# Tuning a minibinder against a DUF2384 protein

The target is a DUF2384 domain-containing protein from Microbacteriaceae, and the sequence shown may be just one domain of it.

Target sequence: MDVVEYGSWRRAGDEARELTIAQIATRRREVLGVRLVAYIGGEGTTSVVGAWVEGRAVPSADSDARLRTAFHALGILLERWDAVTIQSWFKGMNPLLGDVSPSRFLRERAPEAASDVLVAARFAMIS

Starting binder, 83 residues: SEEEKKFYKAKFLELLKRLADLPENISEKDFVNFLIELYEVAKKMGDEVLMEQLKRALRKRSKKAKEFVKEEEKEEKKKKKKK

Here is the predicted structure of the unmutated complex.
């Protein structure tokens, strides 16, 4: 890992903006599991994730923004980490986020504040 | 003081946000200097967890970065022995 990897971080951001929500939900479900995806999106059940994947439902604007930020962070972390490590990172308390987990931070904060999760993800990749 | 720590924590987060904006062709020297700047702010915060994380990052870099960490650890040992 070094600074020459910054192109992959930009690509992660581009993909988070460019993919459809069905594609995002599909990719997140593959790595994070459906429960974590539903939680980050602000949902109380996992069935909604299936509806997003199948195109039967569209998430709210806030859920969409939260999911895209999580996907962006996921793309940053996938450069070095496997799914199990990434899931542990999303669930563990993070001192850069005020000692809440990245998943809780995404769920509970306004989407415009959620970019701090990206800062924490980038820091994880250099430390 | 708590006010000083709050100030340096805000400065740390501001500097860290610049990580996303670093040029793709940044030199190893400039990247190491960026990490050292973050470390110095973490040191003023008194945040030993962030200091250790940044020392780990610096140990993976150039010879200059490794030497910086060795010197910092010597200073930490001297301070502990004075206690």
């Amino acid at each position: 890992m070094d600074v020459v990897e910054y192109g992959s971080w930009r690509r992660a951001g581009d993909e988070a903006r460019e993919l459809t929500i069905a594609q995002i939900a599909t990719r997140r479900r593959e790595v994070l599991g459906v429960r974590l995806v539903a939680y980050i999106g602000g949902e109380g059940t996992t069935s909604v994730v299936g509806a997003w994947v199948e195109g039967r439902a569209v998430p709210s604007a806030d859920s969409d923004a939260r999911l895209r930020t999580a996907f962006h962070a996921l793309g940053i972390l996938l450069e070095r980490w496997d799914a199990v490590t990434i899931q542990s990172w999303f669930k563990g308390m993070n001192p850069l986020l005020g000692d809440v987990s990245p998943s809780r931070f995404l769920r509970e904060r306004a989407p415009e504040a959620a970019s701090d999760v990206l800062v924490a993800a980038r820091f994880a990749m250099i430390s | 003081s708590e006010e000083e720590k709050k100030f340096y924590k805000a400065k740390f987060l501001e500097l860290l946000k610049r990580l996303a904006d670093l040029p793709e062709n940044i030199s190893e020297k400039d990247f190491v200097n960026f990490l050292i700047e973050l470390y110095e702010v973490a040191k003023k915060m008194g945040d030993e967890v962030l200091m250790e994380q940044l020392k780990r990052a610096l140990r993976k870099r150039s010879k200059k970065a490794k030497e910086f960490v060795k010197e910092e650890e010597k200073e930490e040992k001297k301070k502990k022995k004075k206690k």

The site joins the target's two ends, from Met1 to Arg10 and from around Val119 to Ser127, with Arg80, Pro95 and Leu96 nearby. All structures here are computed models, and the binding outcomes are predictions drawn from them, not measurements.

Each trial makes replacements in the baseline, the best binder so far.

## Trial 1: K60R

Binder Lys60, in helix 3, hydrogen-bonds to the backbone of target Ser127 and lies near the like-charged Arg80. What does arginine do here?

Result: Predicted binding is about the same, so the baseline stays. Arg60 remains near Arg80 but lacks the hydrogen bond. Binder Leu13 and Lys17 gain packing while Arg61 loses it, and these shifts may cancel.

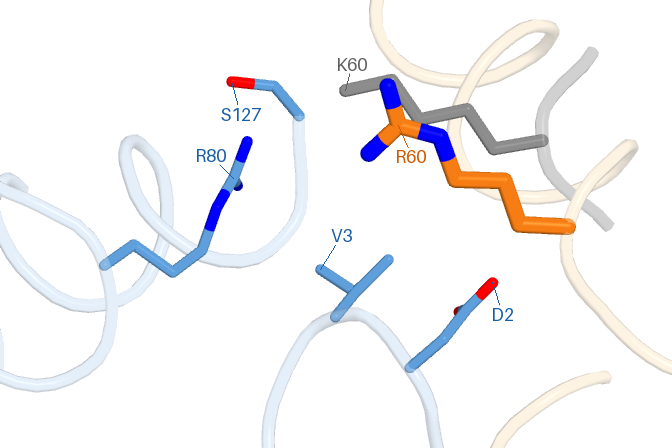
K60R near target Arg80 and Ser127, with the old side chain gray, the new one orange and target residues blue. Throughout, dashed lines are the polar contacts of just the one model drawn; the text counts only contacts that most of the models share.

## Trial 2: L16W and K17R

In binder helix 1, Leu16 packs against target Leu96, Val119 and Phe123, and Lys17 forms a salt bridge with target Asp116. How do two larger side chains fare?

Result: The pair is predicted to weaken binding greatly and is dropped. No reliable pose emerges. Arginine keeps the charge, so crowding by tryptophan is a plausible cause, though neither is tested alone.

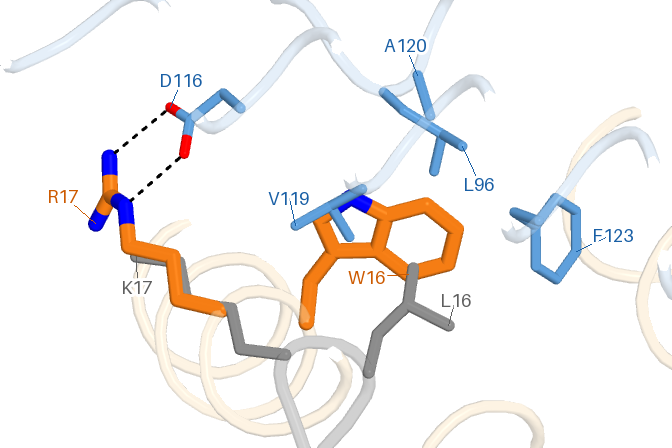
L16W and K17R with target Leu96, Asp116, Val119 and Phe123.

## Trial 3: L19Y and R61H

Binder Leu19, in helix 1, rests against target Tyr6, Trp9 and Arg122, while loop residue Arg61 lies against target Asp2. What happens with a ring at each position?

Result: These replacements are predicted to diminish binding and are not kept. The complex is too uncertain to read. Tyrosine may be too bulky, or histidine, usually uncharged, may suit the aspartate less well.

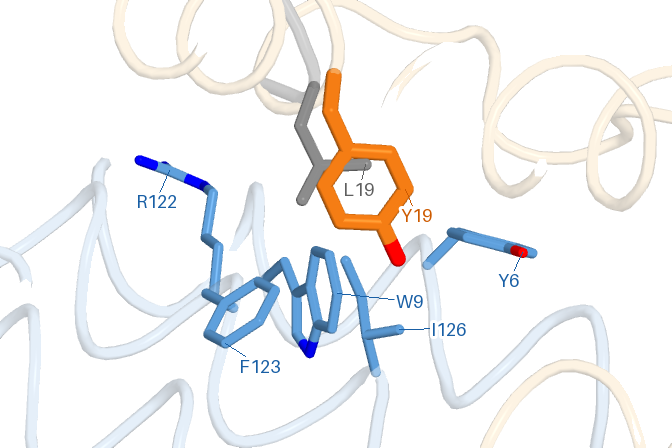
L19Y with target Tyr6, Trp9 and Arg122.

## Trial 4: K17M and L19I

Binder Lys17 pairs with target Asp116, and Leu19 meets target Tyr6, Trp9 and Arg122. What follows from methionine and isoleucine in their places?

Result: The variant is predicted to weaken binding, leaving the baseline in place. Its placement is uncertain. Methionine cannot form a salt bridge, and isoleucine branches closer to the backbone than leucine, so either could contribute.

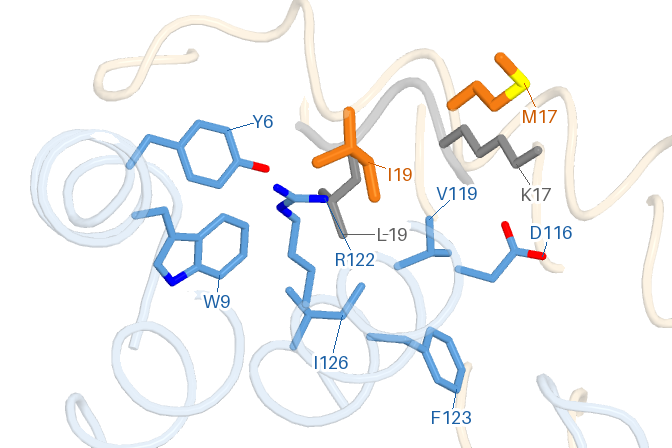
L19I and K17M, laid onto the earlier design's pose, with target Tyr6, Trp9, Asp116 and Arg122.

## Trial 5: L16I and K60V

Binder Leu16 contacts target Leu96, Val119 and Phe123, and Lys60 bonds to the backbone of target Ser127. How do isoleucine and valine compare?

Result: Together they are predicted to diminish binding and are set aside. There is no dependable pose. Both branch at the beta carbon, which helices tend to disfavor, and valine's side chain cannot hydrogen-bond.

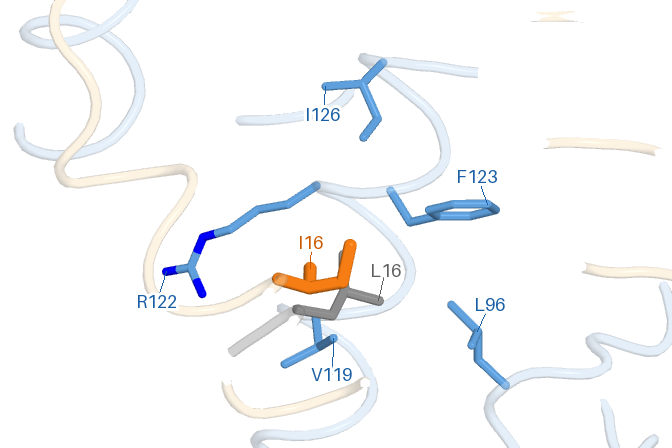
L16I with target Leu96, Val119 and Phe123.

## Trial 6: L35K and R61S

Binder Leu35, in helix 2, only grazes target Ile126, and Arg61 packs against target Asp2. What do lysine and serine change?

Result: Predicted binding holds roughly steady, and the baseline stands. Lys35 still grazes Ile126, while Ser61 has no lasting contact. Binder Lys60 loses its hydrogen bond, but Lys17 and Leu50 gain packing on target Val119 and Leu96, respectively. The Asp2 contact seems dispensable.

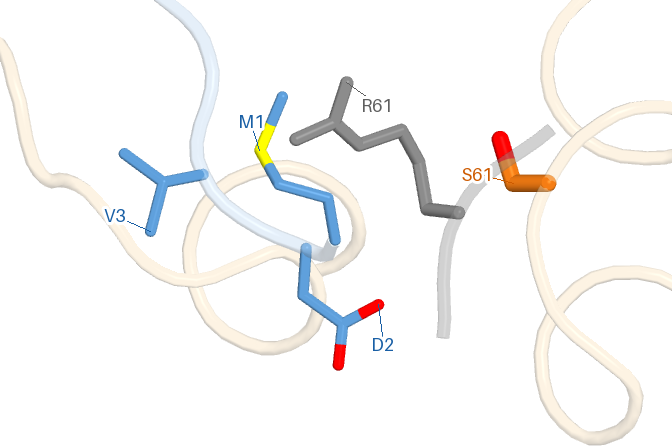
R61S with target Met1, Asp2 and Val3.

## Trial 7: F12Y

Binder Phe12, in helix 1, brushes target Leu96. Tyrosine adds a single hydroxyl. How much does that matter?

Result: The replacement is predicted to weaken binding sharply and is discarded. No trustworthy pose is found, and so light a contact does not explain the loss. The hydroxyl may be buried without a partner, at the interface or within the binder.

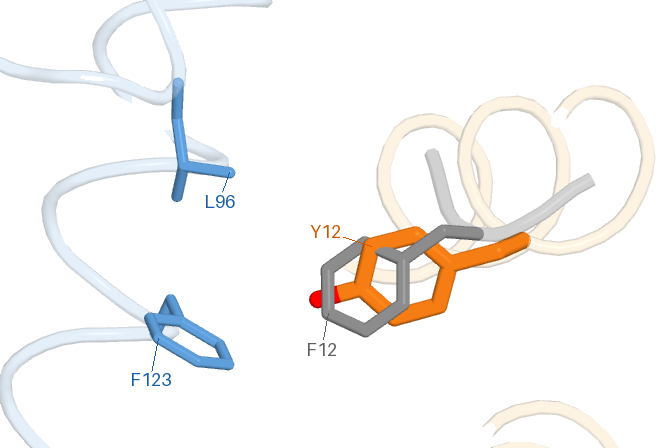
F12Y with target Leu96 and Phe123.

## Trial 8: R61F

Binder Arg61 sits against target Asp2. What does phenylalanine make of this spot?

Result: It is predicted to diminish binding, so arginine stays. The model cannot place the binder reliably. Since the Ser61 variant is tolerated, the likelier trouble is a large nonpolar ring beside an acidic residue, more than the loss of arginine.

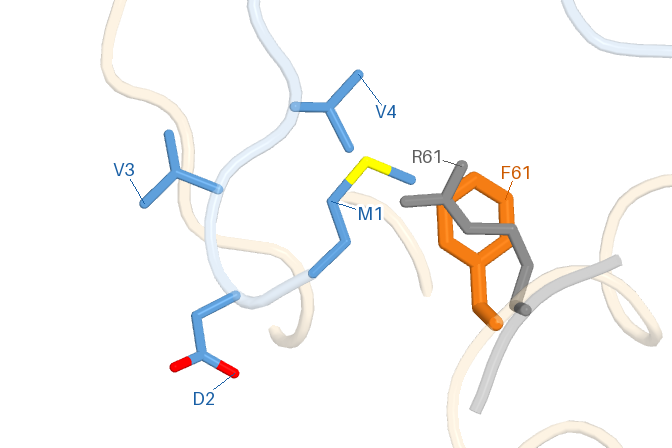
R61F with target Met1, Asp2, Val3 and Val4.

## Trial 9: A57D

Binder Ala57, in helix 3, lightly touches target Ile126 and Ser127. What is the effect of aspartate?

Result: A57D is predicted to weaken binding severely and is dropped. The pose is unresolved. Aspartate probably brings too much bulk and charge close to the nonpolar Ile126 and the end of the target chain.

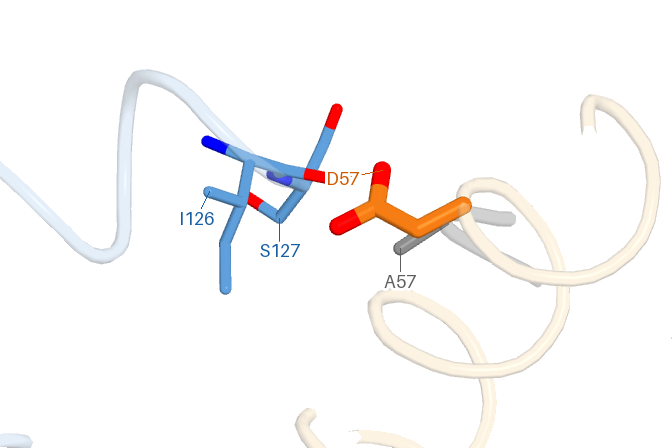
A57D, laid onto the earlier design's pose, with target Ile126 and Ser127.

## Trial 10: L19M and F31L

Binder Leu19 lies against target Tyr6, Trp9 and Arg122, and Phe31, in helix 2, against target Val3 and Ile126. How does this exchange of hydrophobic residues turn out?

Result: The pair is predicted to diminish binding greatly and is not retained. No convincing complex forms in the model. Flexible methionine or the smaller leucine may fit less snugly, suggesting that shape matters as well as hydrophobicity.

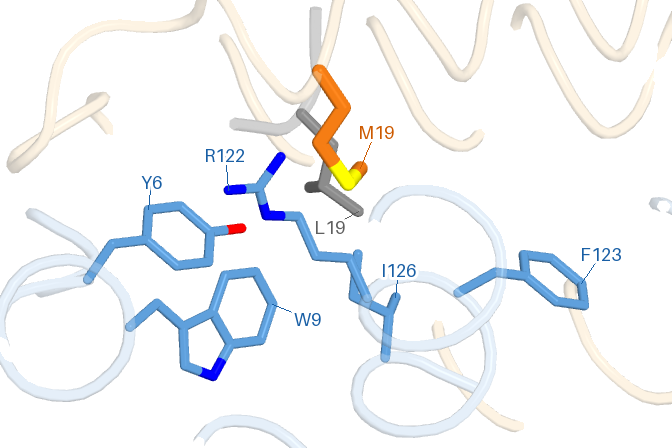
L19M with target Tyr6, Trp9, Arg122 and Ile126.

## Trial 11: L50V and L54Q

Binder Leu50 and Leu54, a turn apart in helix 3, both press on target Phe123. What do valine and glutamine offer that ring?

Result: They are predicted to weaken binding substantially, so both leucines stay. The binder's position is uncertain. One shorter and one polar side chain probably give the ring poorer nonpolar cover.

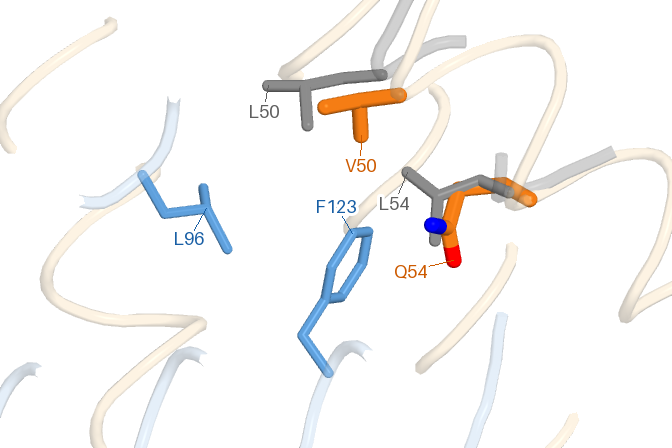
L50V and L54Q, laid onto the earlier design's pose, with target Leu96 and Phe123.

## Trial 12: L19N

Binder Leu19 contacts target Tyr6, Trp9 and Arg122. How does asparagine, similar in size but polar, perform?

Result: It is predicted to diminish binding and is set aside. Again the pose is unreliable. This trial isolates position 19, and with the tyrosine, isoleucine and methionine variants it suggests a preference for leucine's nonpolar surface and shape.

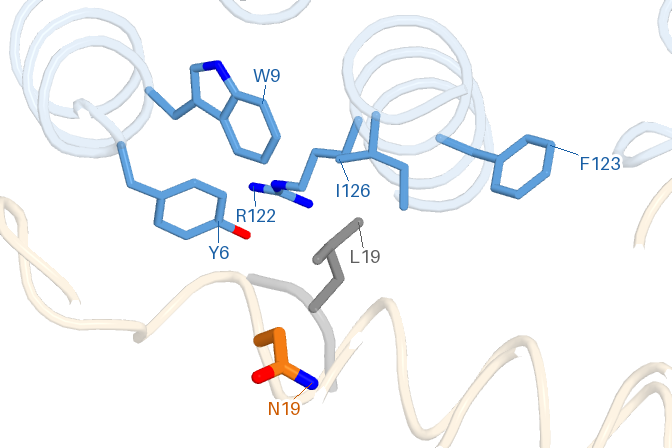
L19N with target Tyr6, Trp9 and Arg122.

## Trial 13: L22G and K60N

Binder loop residue Leu22 rests on target Tyr6, and Lys60 bonds to target Ser127 near Arg80. What comes of shortening both?

Result: Predicted binding is essentially unchanged, as is the baseline. Gly22 just brushes target Trp9, and Asn60 makes no steady contact. Binder Arg61 leaves Asp2 and Leu16 leaves Leu96, but binder Lys9, Leu13 and Leu50 now pack on Leu96, perhaps compensating.

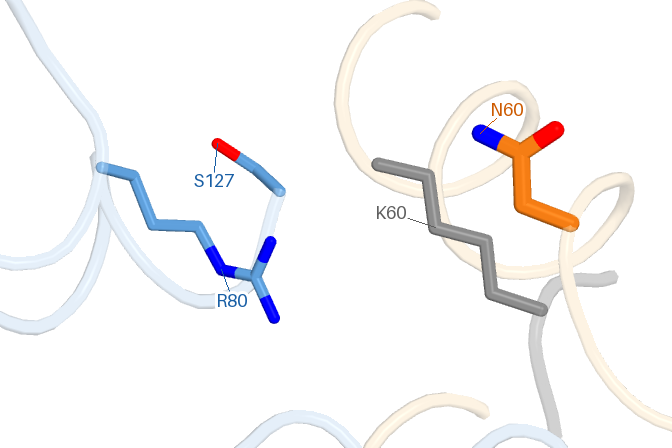
K60N with target Arg80 and Ser127.

## Trial 14: A57G and K60R

Binder Ala57 skims target Ile126 and Ser127, and Lys60 bonds to the Ser127 backbone. What happens when glycine and arginine arrive together?

Result: The pair is predicted to boost binding greatly and becomes the baseline. Gly57 still touches lightly, but Arg60 now hydrogen-bonds to the backbone of target Met125, Ile126 and Ser127, despite nearby Arg80. Binder Leu35 gains packing on Ile126, while Arg61 loses it on Asp2.

K60R alone is neutral, so glycine appears necessary, though it is never tested alone. Removing the methyl group may let the target's tail settle within reach of arginine, which can donate several hydrogen bonds.

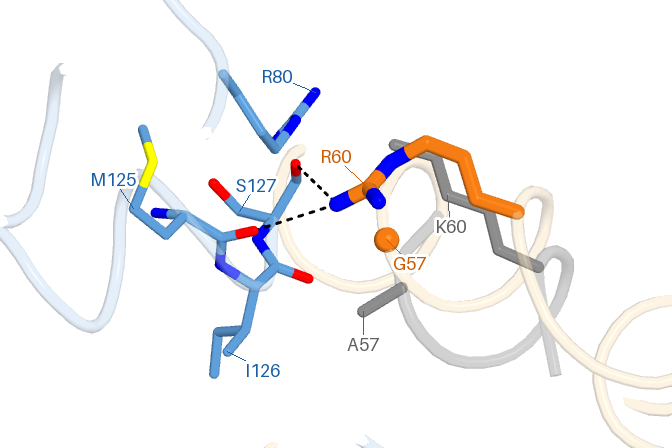
K60R and A57G with target Arg80, Met125, Ile126 and Ser127.

## Trial 15: R56F

In the new baseline, binder Arg56 of helix 3 packs against target Ser127. How does phenylalanine serve there?

Result: The replacement is predicted to weaken binding and is not kept. Phe56 hardly reaches Ser127, and binder Arg60 loses its bonds to Met125 and Ile126. Arg56 may help hold the tail in position for them.

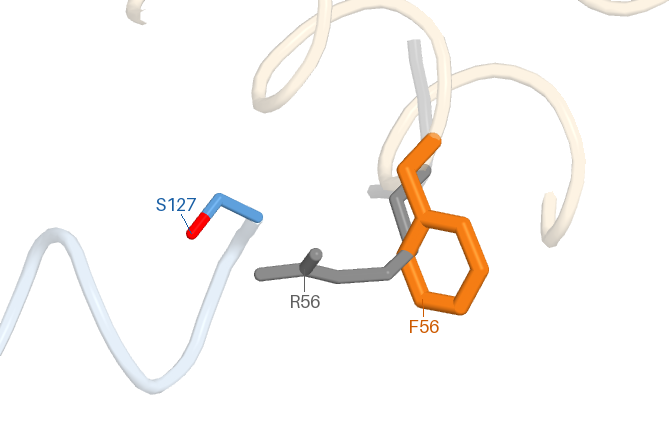
R56F with target Ser127.

## Trial 16: F12Y and L13V

Binder Phe12 now packs against target Leu96, which binder Leu13 only grazes. What do tyrosine and valine do in this setting?

Result: They are predicted to diminish binding sharply and are discarded. No credible pose results. This echoes F12Y alone, so the hydroxyl is the likely cause, and valine's share is unknown.

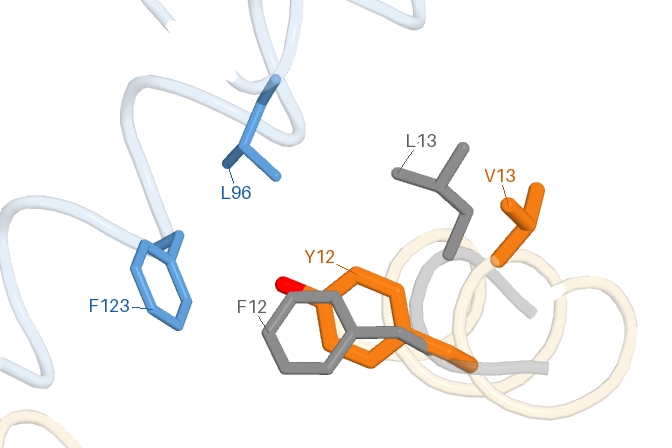
F12Y and L13V with target Leu96 and Phe123.

## Trial 17: L50F

Binder Leu50 contacts target Phe123. What does a larger, aromatic side chain do here?

Result: L50F is predicted to strengthen binding and joins the baseline. Phe50 keeps the Phe123 contact and also reaches target Pro95 and Leu96. The broad ring probably covers nonpolar surface that leucine leaves open.

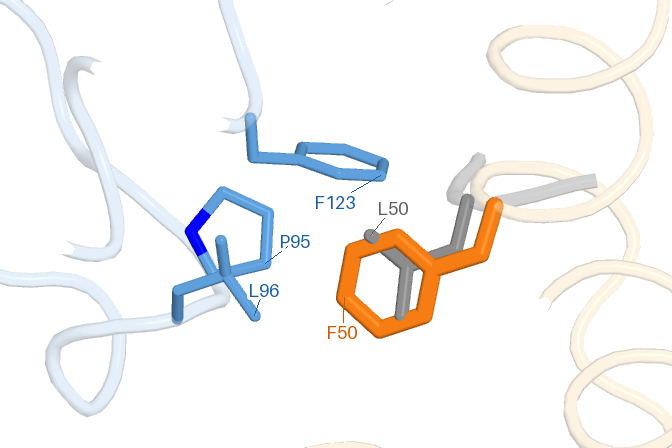
L50F with target Pro95, Leu96 and Phe123.

## Trial 18: K9Y and V41L

Neither binder Lys9, in helix 1, nor Val41, in helix 2, has a steady target contact. What difference do tyrosine and leucine make?

Result: The two are predicted to boost binding, and both are carried forward. Tyr9 brushes target Pro95 and Leu96, Leu41 stays off the interface, and binder Leu19 gains packing on target Trp9. These small shifts do not clearly explain the gain. Extra nonpolar cover or a steadier helix 2 could contribute.

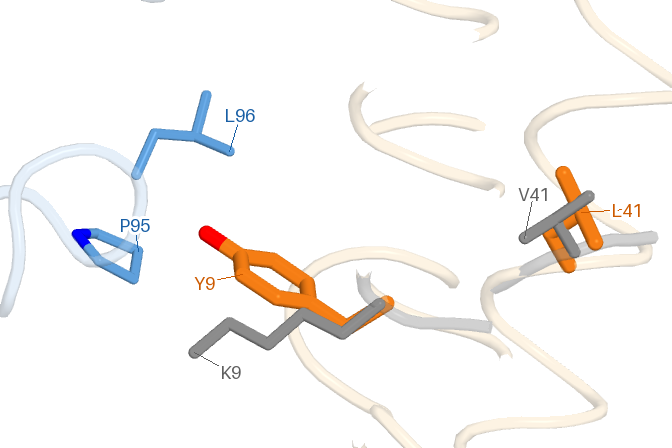
K9Y and V41L with target Pro95 and Leu96.

## Trial 19: R60Q

Binder Arg60 bonds to the backbone of target Met125, Ile126 and Ser127, while packing against the like-charged Arg80. How does neutral glutamine compare?

Result: It is predicted to weaken binding, so arginine stays. Gln60 has no lasting target contact. With Gly57 present, the hydrogen bonds apparently outweigh any repulsion.

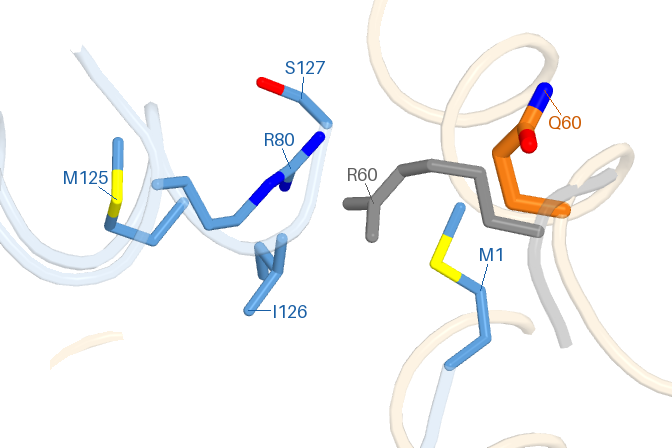
R60Q with target Arg80, Met125, Ile126 and Ser127.

## The final design

The best design comes from trial 18 and carries K9Y, V41L, L50F, A57G and K60R. It is predicted to bind far more strongly than the start, with a confidently modelled interface.

Final sequence: SEEEKKFYYAKFLELLKRLADLPENISEKDFVNFLIELYELAKKMGDEVFMEQLKRGLRRRSKKAKEFVKEEEKEEKKKKKKK

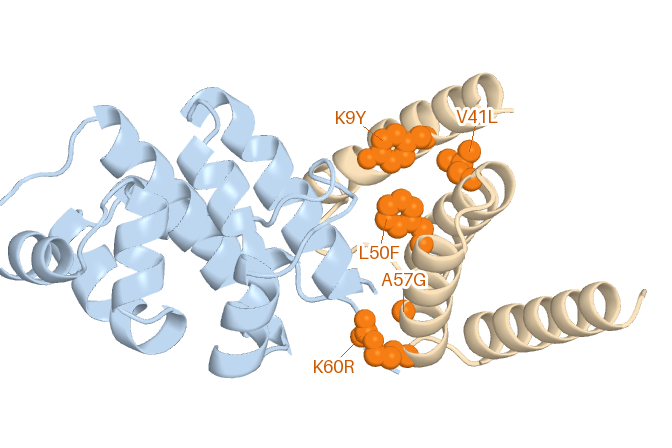
The whole final complex, with the target pale blue, the binder pale orange and side chains that differ from the start as orange spheres.

## What this target wants

The predictions favor close nonpolar packing on target Pro95, Leu96, Val119 and Phe123, supplied by binder Phe12, Leu16, Phe50 and Leu54. Toward target Tyr6, Trp9, Arg122 and Ile126, they favor keeping binder Leu19 and Phe31. The evidence for positions 16, 31 and 54 comes only from paired replacements, as does the support for Tyr9 and Leu41 in the binder.

At the target's tail, the favored arrangement is glycine at binder position 57, arginine at 60 to bond with the backbone, and arginine at 56 alongside.

The predictions argue against tyrosine at binder position 12, asparagine at 19, aspartate at 57, phenylalanine at 56 or 61, and glutamine in place of Arg60 once its hydrogen bonds have formed.